Designing a nanobody against a Paenibacillus DUF4183 protein

The starting design is a 126-residue nanobody, and its target is a DUF4183 domain-containing protein from Paenibacillus. All structures and effects described here are computed predictions, and none has been confirmed by experiment.

Target sequence: MGRKRACTIRRVRTIEIRPKVKRYFYITPTNIELTEDGYVISPKQCMNDRGNAAESFCNFGKAGYFNLYINGVMQGGSLYKVNSRRLALTATGQTIYEGTPIILESIGFYLVKKK

Starting design: QVQLVESGGGPVEAGGSLRLSCAASGRDLDLLIIAWFRQAPGKEREFLSVLNLFSGRISIADSVKGRFTMSRDPAKITVYLQMNGLKPEDTAVYYCAAGFPNGNVPYDDLSRYDDWGQGTQVTVSS

The predicted pose of the binder on its target:
């Protein structure tokens, strides 16, 4: 017997779903104390994928989501908040040592109509 | 840029109570810390309390702990300072101030705060 075939985009030639990913890289210039108060990072403190200072954090809204990595470790969603102007880290009681990479990844999806 | 407006000051008898309000408007309000300071005539601005709107955490200066409490209206960006057991030495202009979280700078450092209200006078008579 046959397995049930999934309906795929290739069977509907008029619409494709494509991902879009934006990355922002912040190398901490000093120790960051996440004591009783968090810490806020701006886009201008970050480098984008092209190696330039970022002007904003791209927010794909309901069509997307964020990942945050501190020293390569993915952070739970409750530990930070993002908008186009700010990345806010919560007060965890930890110290982020100078030279630590902090990476914000913004992921979105969009539709492309084919001929 | 955040705009702050204090209200609720005025004359009060020693032992009395007042509730000050700080209404915030602007952008990124949910990421702010909002603090209360006061300045008595001839004195420096004194840190009283701070609320982190993102985390909900409150810190209160030891000098007023037990007499002053801080709260917020969850439906609005309005922050309150409840002052009980008022004494003549509490007479001052009370300011609210706003800034973004920065764990590297103490709360009583005025450089933490980008925006300040105009102040409201509290006068405690004996």
């Amino acid at each position: 017997m046959g397995r049930k075939r999934a309906c795929t985009i290739r069977r509907v030639r008029t619409i494709e779903i494509r991902p879009k990913v934006k990355r922002y890289f912040y190398i901490t210039p000093t120790n960051i104390e996440l004591t009783e108060d968090g810490y806020v990072i701006s886009p201008k403190q970050c480098m984008n994928d092209r190696g330039n200072a970022a002007e904003s954090f791209c927010n794909f809204g309901k069509a997307g989501y964020f990942n945050l990595y501190i020293n390569g470790v993915m952070q739970g969603g409750s530990l930070y908040k993002v908008n186009s102007r700010r990345l806010a880290l919560t007060a965890t009681g930890q110290t982020i040592y100078e030279g630590t990479p902090i990476i914000l990844e913004s992921i979105g999806f969009y539709l492309v109509k084919k001929k | 840029q955040v705009q702050l407006v204090e209200s609720g000051g005025g004359p009060v008898e020693a032992g009395g109570s007042l509730r000050l309000s700080c209404a915030a408007s602007g952008r990124d309000l949910d990421l702010l810390i909002i603090a209360w300071f006061r300045q008595a005539p001839g004195k420096e601005r004194e840190f009283l309390s701070v609320l982190n709107l993102f985390s909900g955490r409150i810190s209160i200066a030891d000098s007023v702990k037990g007499r002053f409490t801080m709260s917020r209206d969850p439906a609005k960006i309005t922050v309150y300072l409840q002052m009980n057991g008022l004494k003549p030495e509490d007479t001052a202009v009370y300011y609210c101030a706003a800034g973004f979280p920065n764990g590297n700078v103490p709360y009583d450092d005025l450089s933490r705060y980008d925006d300040w209200g105009q102040g409201t006078q509290v006068t405690v008579s004996s």

Residues are numbered sequentially along each chain, without an antibody numbering scheme. All three binding loops meet the target. In CDR1, Asp28 and Asp30 form salt bridges with target Arg85 and Lys81, while Leu31 rests against target Lys81 and Arg86. In CDR2, Phe54 covers the neighboring surface and Asn52 hydrogen-bonds to target Asp37. CDR3 runs along target residues 31 to 40, making several backbone hydrogen bonds, and its Arg112 pairs with target Asp37.

Round 1. Asparagine in place of Asp30 likely makes the nanobody a looser binder than the starting design. The CDR1 aspartate forms a salt bridge with target Lys81, which the asparagine only grazes, and binder Phe54 also loses contact with target Tyr80. Since the two side chains are similar in size, the negative charge is probably what matters.

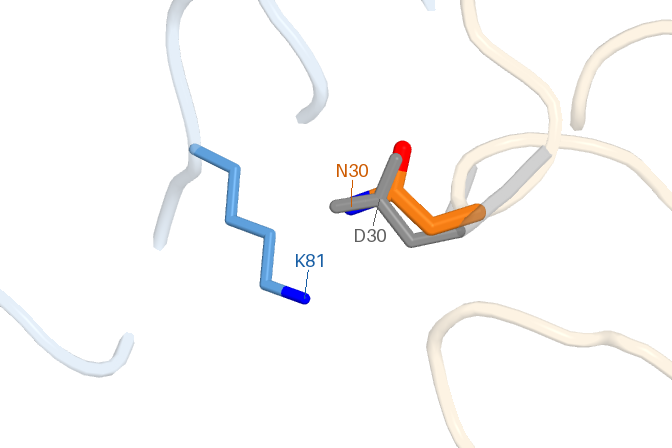
Asparagine in place of Asp30 near target Lys81, with the old side chain gray, the new one orange and the target blue. In every panel, a dashed line is a polar contact in that particular model; the text counts only contacts that most of the models share.

Round 2. When it comes to aspartate in place of Asn102, predicted binding gets much worse. This CDR3 asparagine lies against target Tyr39 and makes backbone hydrogen bonds with target Asp37 and Gly38. The variant cannot be placed reliably on the target, so its contacts are unknown. A negative charge may be unwelcome beside this acidic loop, or the amide itself may be needed.

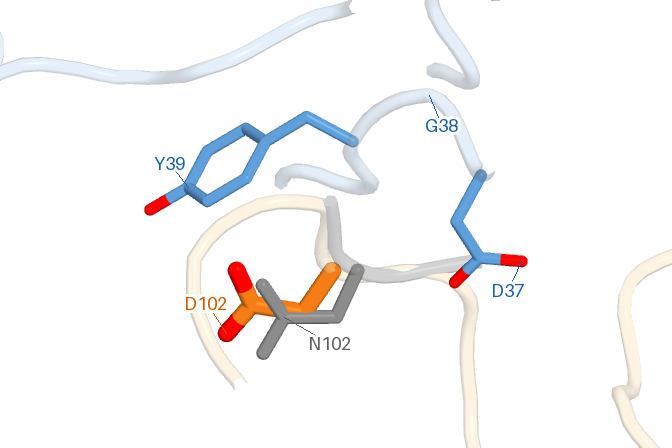
Aspartate in place of Asn102, with target Asp37, Gly38 and Tyr39.

Round 3. With tyrosine in place of Asp30 and threonine in place of Pro101, modelled binding weakens sharply, and no dependable pose emerges. The first mutation removes the charge that pairs with target Lys81. The second removes a rigid CDR3 residue that sits against target Gly38 and Val40 and shares a backbone hydrogen bond with the latter. Either or both could be responsible.

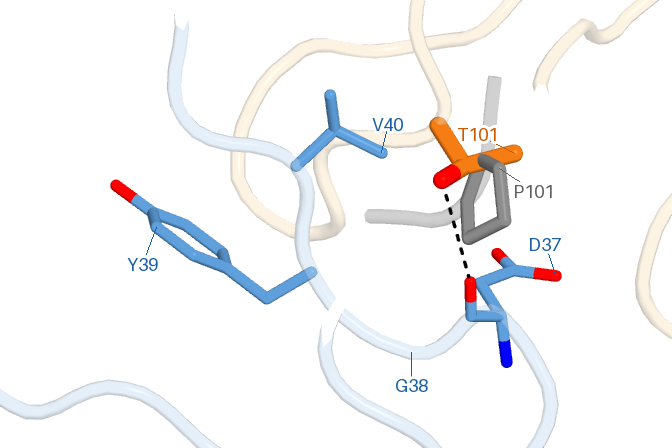
Threonine in place of Pro101, with target residues Asp37 to Val40.

Round 4. For binding to the target, isoleucine in place of Asn104 is predicted to be highly detrimental. The asparagine reaches from CDR3 to hydrogen-bond with the backbone of target Asn31 and Glu33. A hydrocarbon side chain cannot make those bonds, which may be why the variant's position on the target becomes uncertain.

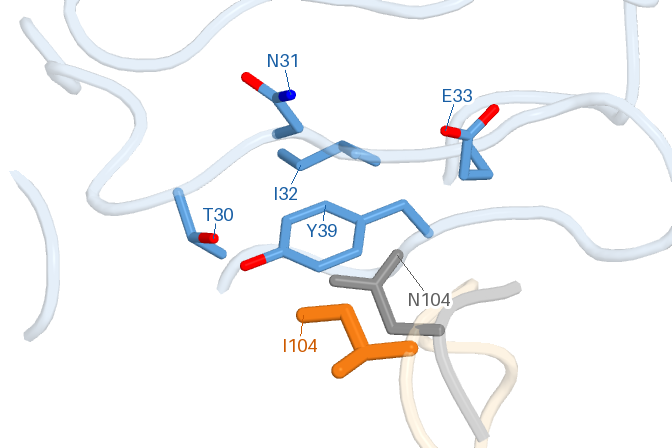
Isoleucine in place of Asn104, with target residues Thr30 to Glu33 and Tyr39.

Round 5. Glycine in place of Phe54, together with phenylalanine in place of Tyr107, likely gives a looser binder than the starting design. Phe54 covers target Tyr80, Lys81, Ala88 and Thr90, whereas glycine only brushes the lysine. In CDR3, Phe107 lies against target Glu36 and Asp37 but lacks the hydroxyl that bonds to the Glu36 backbone. Binder Asp30 also loses its salt bridge, and the costs of these losses cannot be separated.

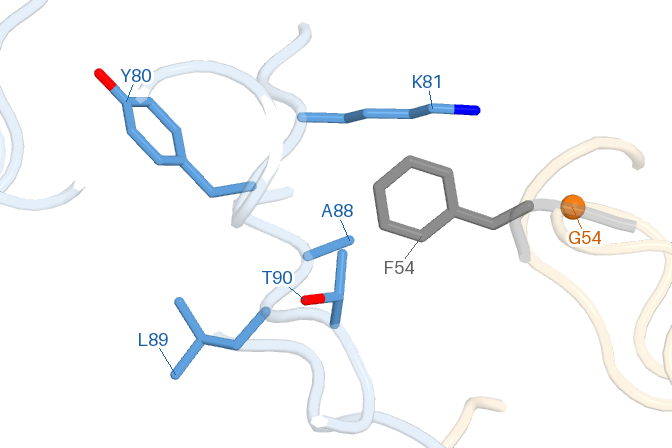
Glycine in place of Phe54, with target Tyr80, Lys81, Ala88, Leu89 and Thr90.

Round 6. Now, with aspartate in place of Ser55, predicted binding gets better, and this becomes the best design so far. The CDR2 serine has no consistent target contact. The aspartate lightly touches target Thr90 and Ala91, and binder Arg57 comes to rest against that alanine. No new salt bridge to the target appears, so the benefit may come from a small adjustment in how CDR2 sits.

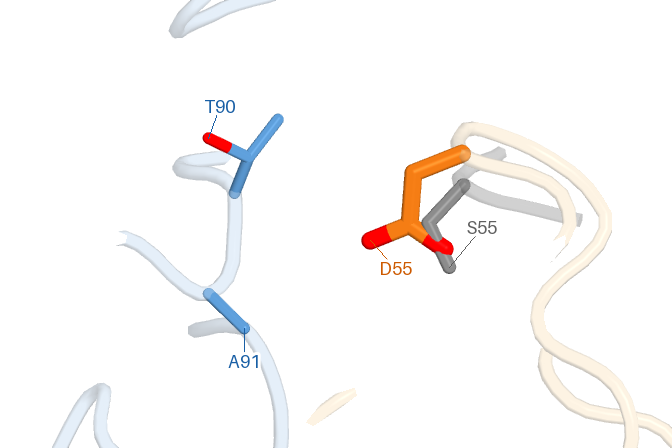
Aspartate in place of Ser55, with target Thr90 and Ala91.

Round 7. With serine in place of Asp28, computed binding weakens relative to the best design so far. There, the CDR1 aspartate hydrogen-bonds to target Asn83 and forms salt bridges with both target Arg85 and Arg86. Serine keeps only a glancing contact with Asn83, and seems to lack the charge and reach that this basic patch favors.

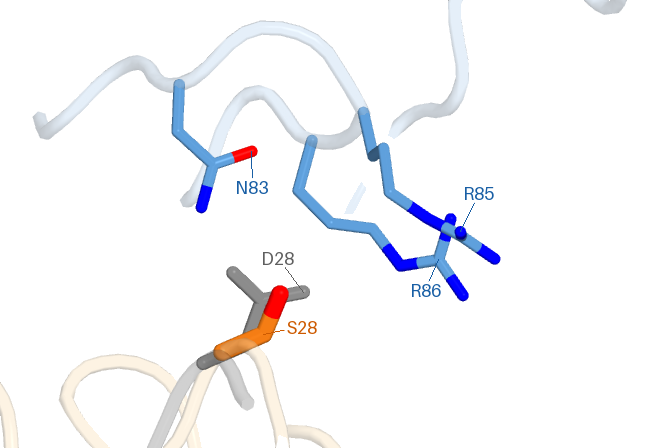
Serine in place of Asp28, with target Asn83, Arg85 and Arg86.

Round 8. Phenylalanine in place of Leu31, combined with leucine in place of Phe54, is beneficial for predicted binding, and both mutations are carried forward with Asp55. In CDR1, the larger ring keeps leucine's contacts with target Lys81 and Arg86 and adds Val82, Asn83 and Ala88. In CDR2, Leu54 gives up target Tyr80 but retains Lys81, Ala88 and Thr90. Broader coverage of the target's strands is a plausible explanation, although this round cannot divide the credit.

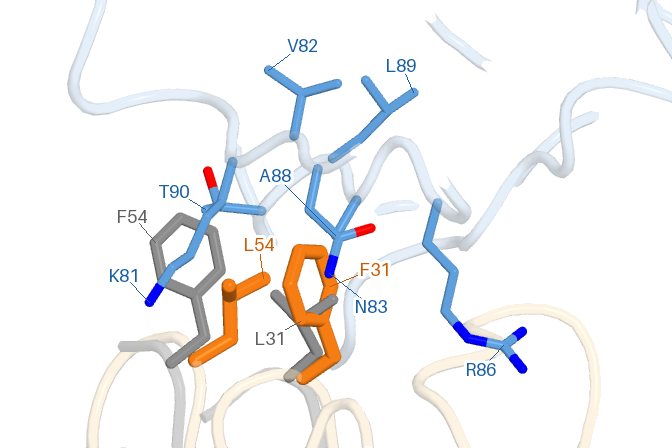
Phenylalanine in place of Leu31 and leucine in place of Phe54, with target residues including Lys81, Val82, Asn83, Arg86, Ala88 and Thr90.

Round 9. Leucine in place of Arg27 and arginine in place of Ile33 likely make a looser binder than the best design so far. Both CDR1 mutations look sensible by charge: Leu27 removes a positive charge beside target Arg85, and Arg33 turns a faint contact with target Asp37 into a salt bridge. However, Leu27 hardly reaches Arg85, which Arg27 lies against. Binder Leu54 also loses target Thr90, and binder Arg57 loses a hydrogen bond to the backbone of target Ala91. These losses may outweigh the better charge pairing.

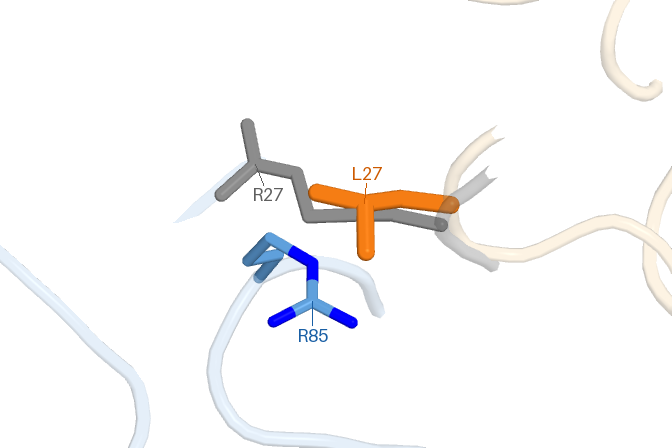
Leucine in place of Arg27, with target Arg85.

Round 10. When it comes to leucine in place of Gly103, expected binding gets far worse, with no trustworthy pose. The CDR3 glycine makes a backbone-to-backbone hydrogen bond with target Gly38. Glycine lets chains approach closely and adopts backbone angles that other residues resist, so leucine may crowd the target or distort the loop.

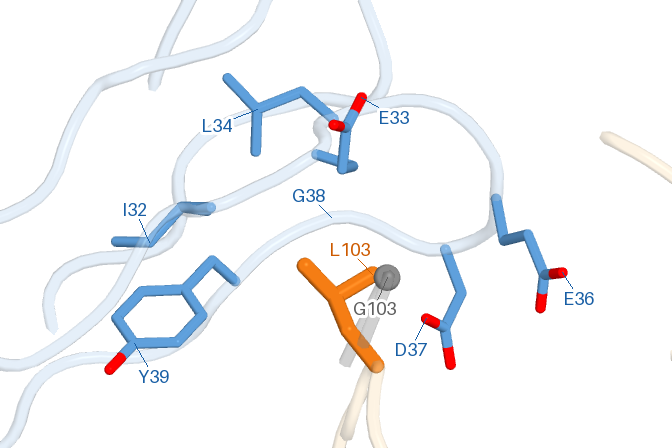
Leucine in place of Gly103, with target Ile32 to Leu34 and Glu36 to Tyr39.

Round 11. With glycine in place of Asn102, predicted binding weakens greatly, and the arrangement of the complex is again uncertain. Glycine could in principle keep the backbone bonds with target Asp37 and Gly38, but it has no side chain to lay against target Tyr39. Unwanted charge cannot explain both this result and round 2, which suggests that asparagine itself supports the packing and shape of the loop.

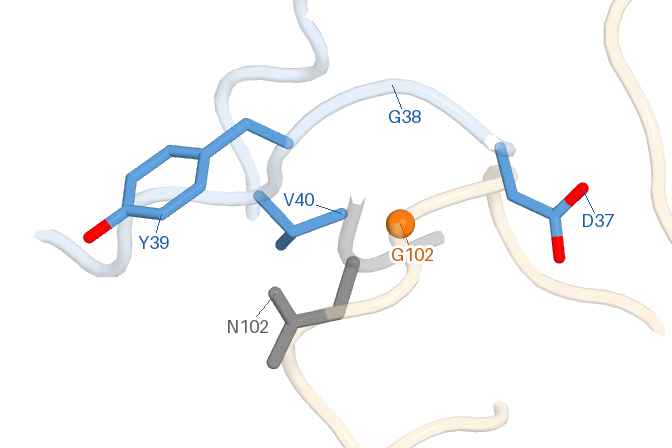
Glycine in place of Asn102, with target residues Asp37 to Val40.

Round 12. For modelled binding, serine in place of Asn52 is beneficial, and it joins the best design so far. The CDR2 asparagine hydrogen-bonds to target Asp37, while serine makes no lasting target contact. Binder Arg57 also loses its hydrogen bond to the backbone of target Ala91. The contacts show only losses and do not explain the improvement.

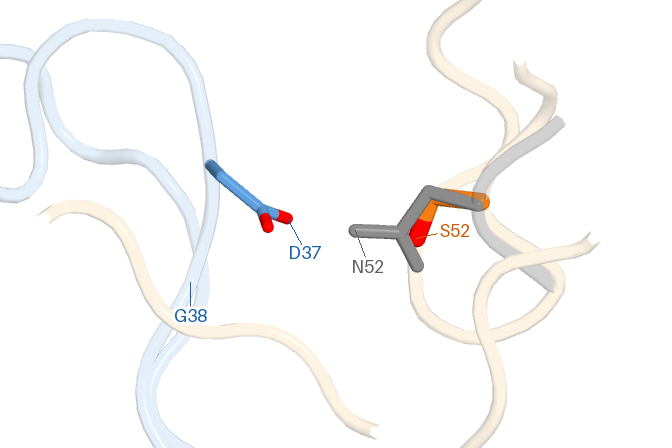
Serine in place of Asn52, with target Asp37 and Gly38.

Round 13. Aspartate in place of Ile33 and phenylalanine in place of Gly103 likely make a much looser binder, one that cannot be positioned with confidence. The first puts an acid where isoleucine skims target Asp37, inviting repulsion. The second adds a bulky ring where the binder backbone meets target Gly38. Round 10 suggests that losing the glycine could suffice, but neither mutation is tested alone.

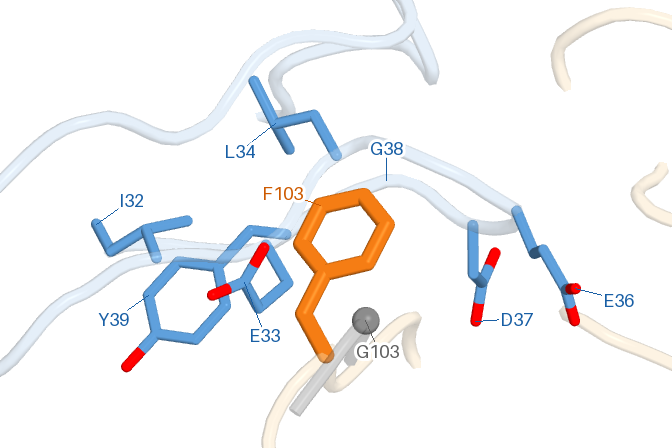
Phenylalanine in place of Gly103, laid onto the earlier design's pose, with target Ile32 to Leu34 and Glu36 to Tyr39.

Round 14. As for phenylalanine in place of Leu54 together with serine in place of Gly103, predicted binding gets much worse. Phe54 keeps leucine's contacts and adds target Leu89. Ser103 keeps the backbone bond with target Gly38, touches target Asp37 and hydrogen-bonds to the backbone of target Glu33. Against these gains, binder Asn102 loses its packing with target Tyr39. Even a small side chain at position 103 may disturb CDR3, though the contacts hardly explain so large a drop, and Phe54 may contribute.

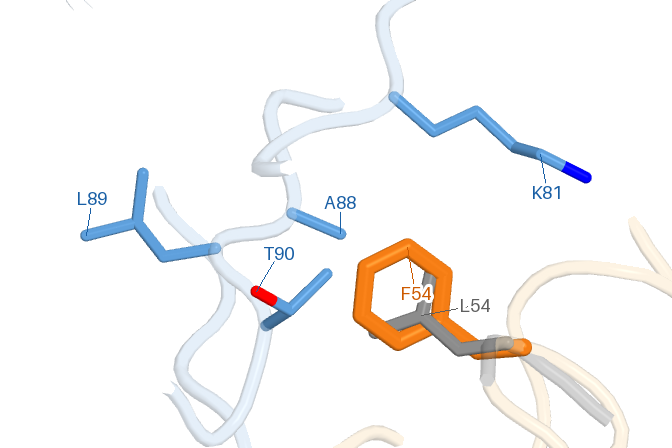
Phenylalanine in place of Leu54, with target Lys81, Ala88, Leu89 and Thr90.

Round 15. With alanine in place of Asn102 and leucine in place of Gly103, computed binding weakens severely, leaving no reliable pose. Both original residues pair with the backbone of target Gly38. Leucine at position 103 is damaging on its own, and shrinking its neighbor offers no rescue.

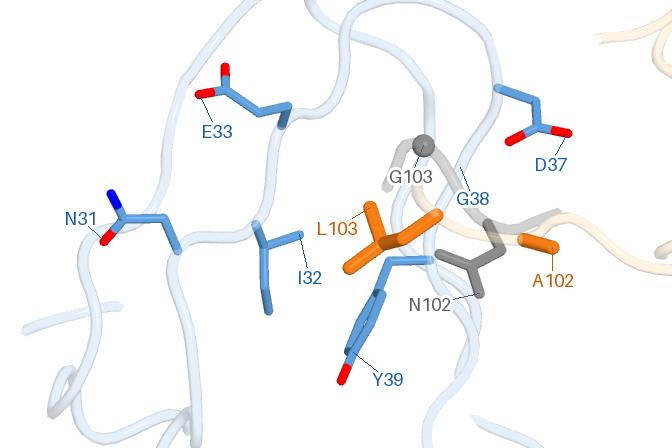
Leucine in place of Gly103 and alanine in place of Asn102, with target Asn31 to Glu33 and Asp37 to Tyr39.

Round 16. For binding to the target, isoleucine in place of Phe31 is predicted to be detrimental. Isoleucine still meets target Lys81, Arg86 and Ala88 but no longer reaches Val82 or Asn83. This single mutation supports the inference that the broad CDR1 ring contributes to the gain in round 8.

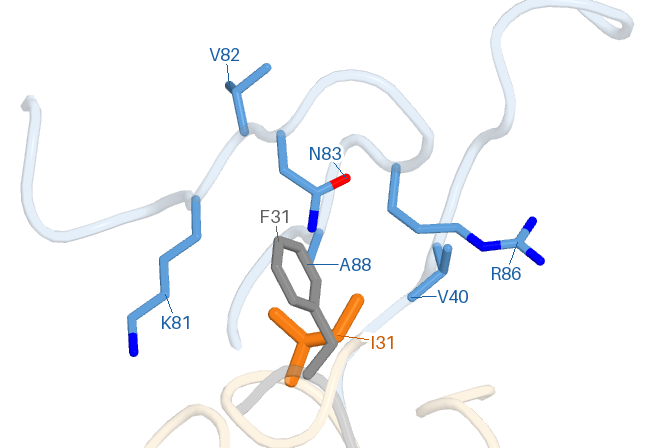
Isoleucine in place of Phe31, with target Val40, Lys81, Val82, Asn83, Arg86 and Ala88.

The best design overall is the one from round 12. It carries phenylalanine in place of Leu31, serine in place of Asn52, leucine in place of Phe54 and aspartate in place of Ser55. Its interface is modelled with confidence, and its predicted binding is far better than that of the starting design.

Final design: QVQLVESGGGPVEAGGSLRLSCAASGRDLDFLIIAWFRQAPGKEREFLSVLSLLDGRISIADSVKGRFTMSRDPAKITVYLQMNGLKPEDTAVYYCAAGFPNGNVPYDDLSRYDDWGQGTQVTVSS

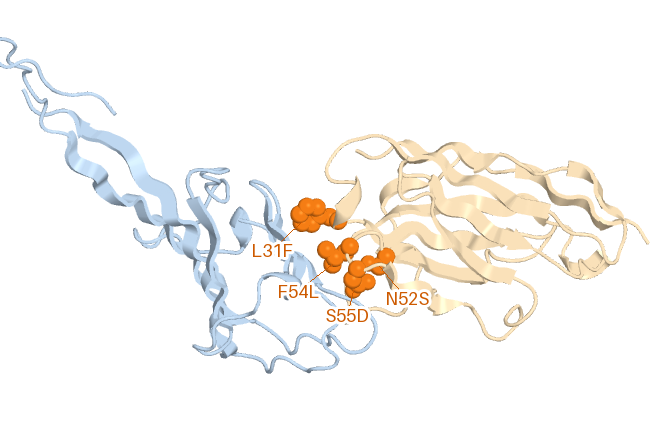
The whole final complex, with the target pale blue, the binder pale orange and the side chains that differ from the start as orange spheres.

What does this target want from a binder? Above all, the predictions favor a CDR3 that fits closely around target Gly38, with asparagine at 102 against target Tyr39, glycine at 103, and asparagine at 104 bonding to the target backbone. Every variant altering binder positions 101 to 104 fares much worse, although Pro101 is changed only alongside another mutation. Binder Phe100, Tyr107 and Arg112 add contacts whose individual worth is untested.

On the target's basic patch, the predictions favor aspartates at binder positions 28 and 30 and an aromatic ring at 31. In CDR2, they favor a small serine at 52, leucine at 54 in combination with Phe31, and aspartate at 55. They argue against neutralizing the CDR1 acids, adding a side chain at 103, or assuming that one more salt bridge or hydrogen bond must improve the interface.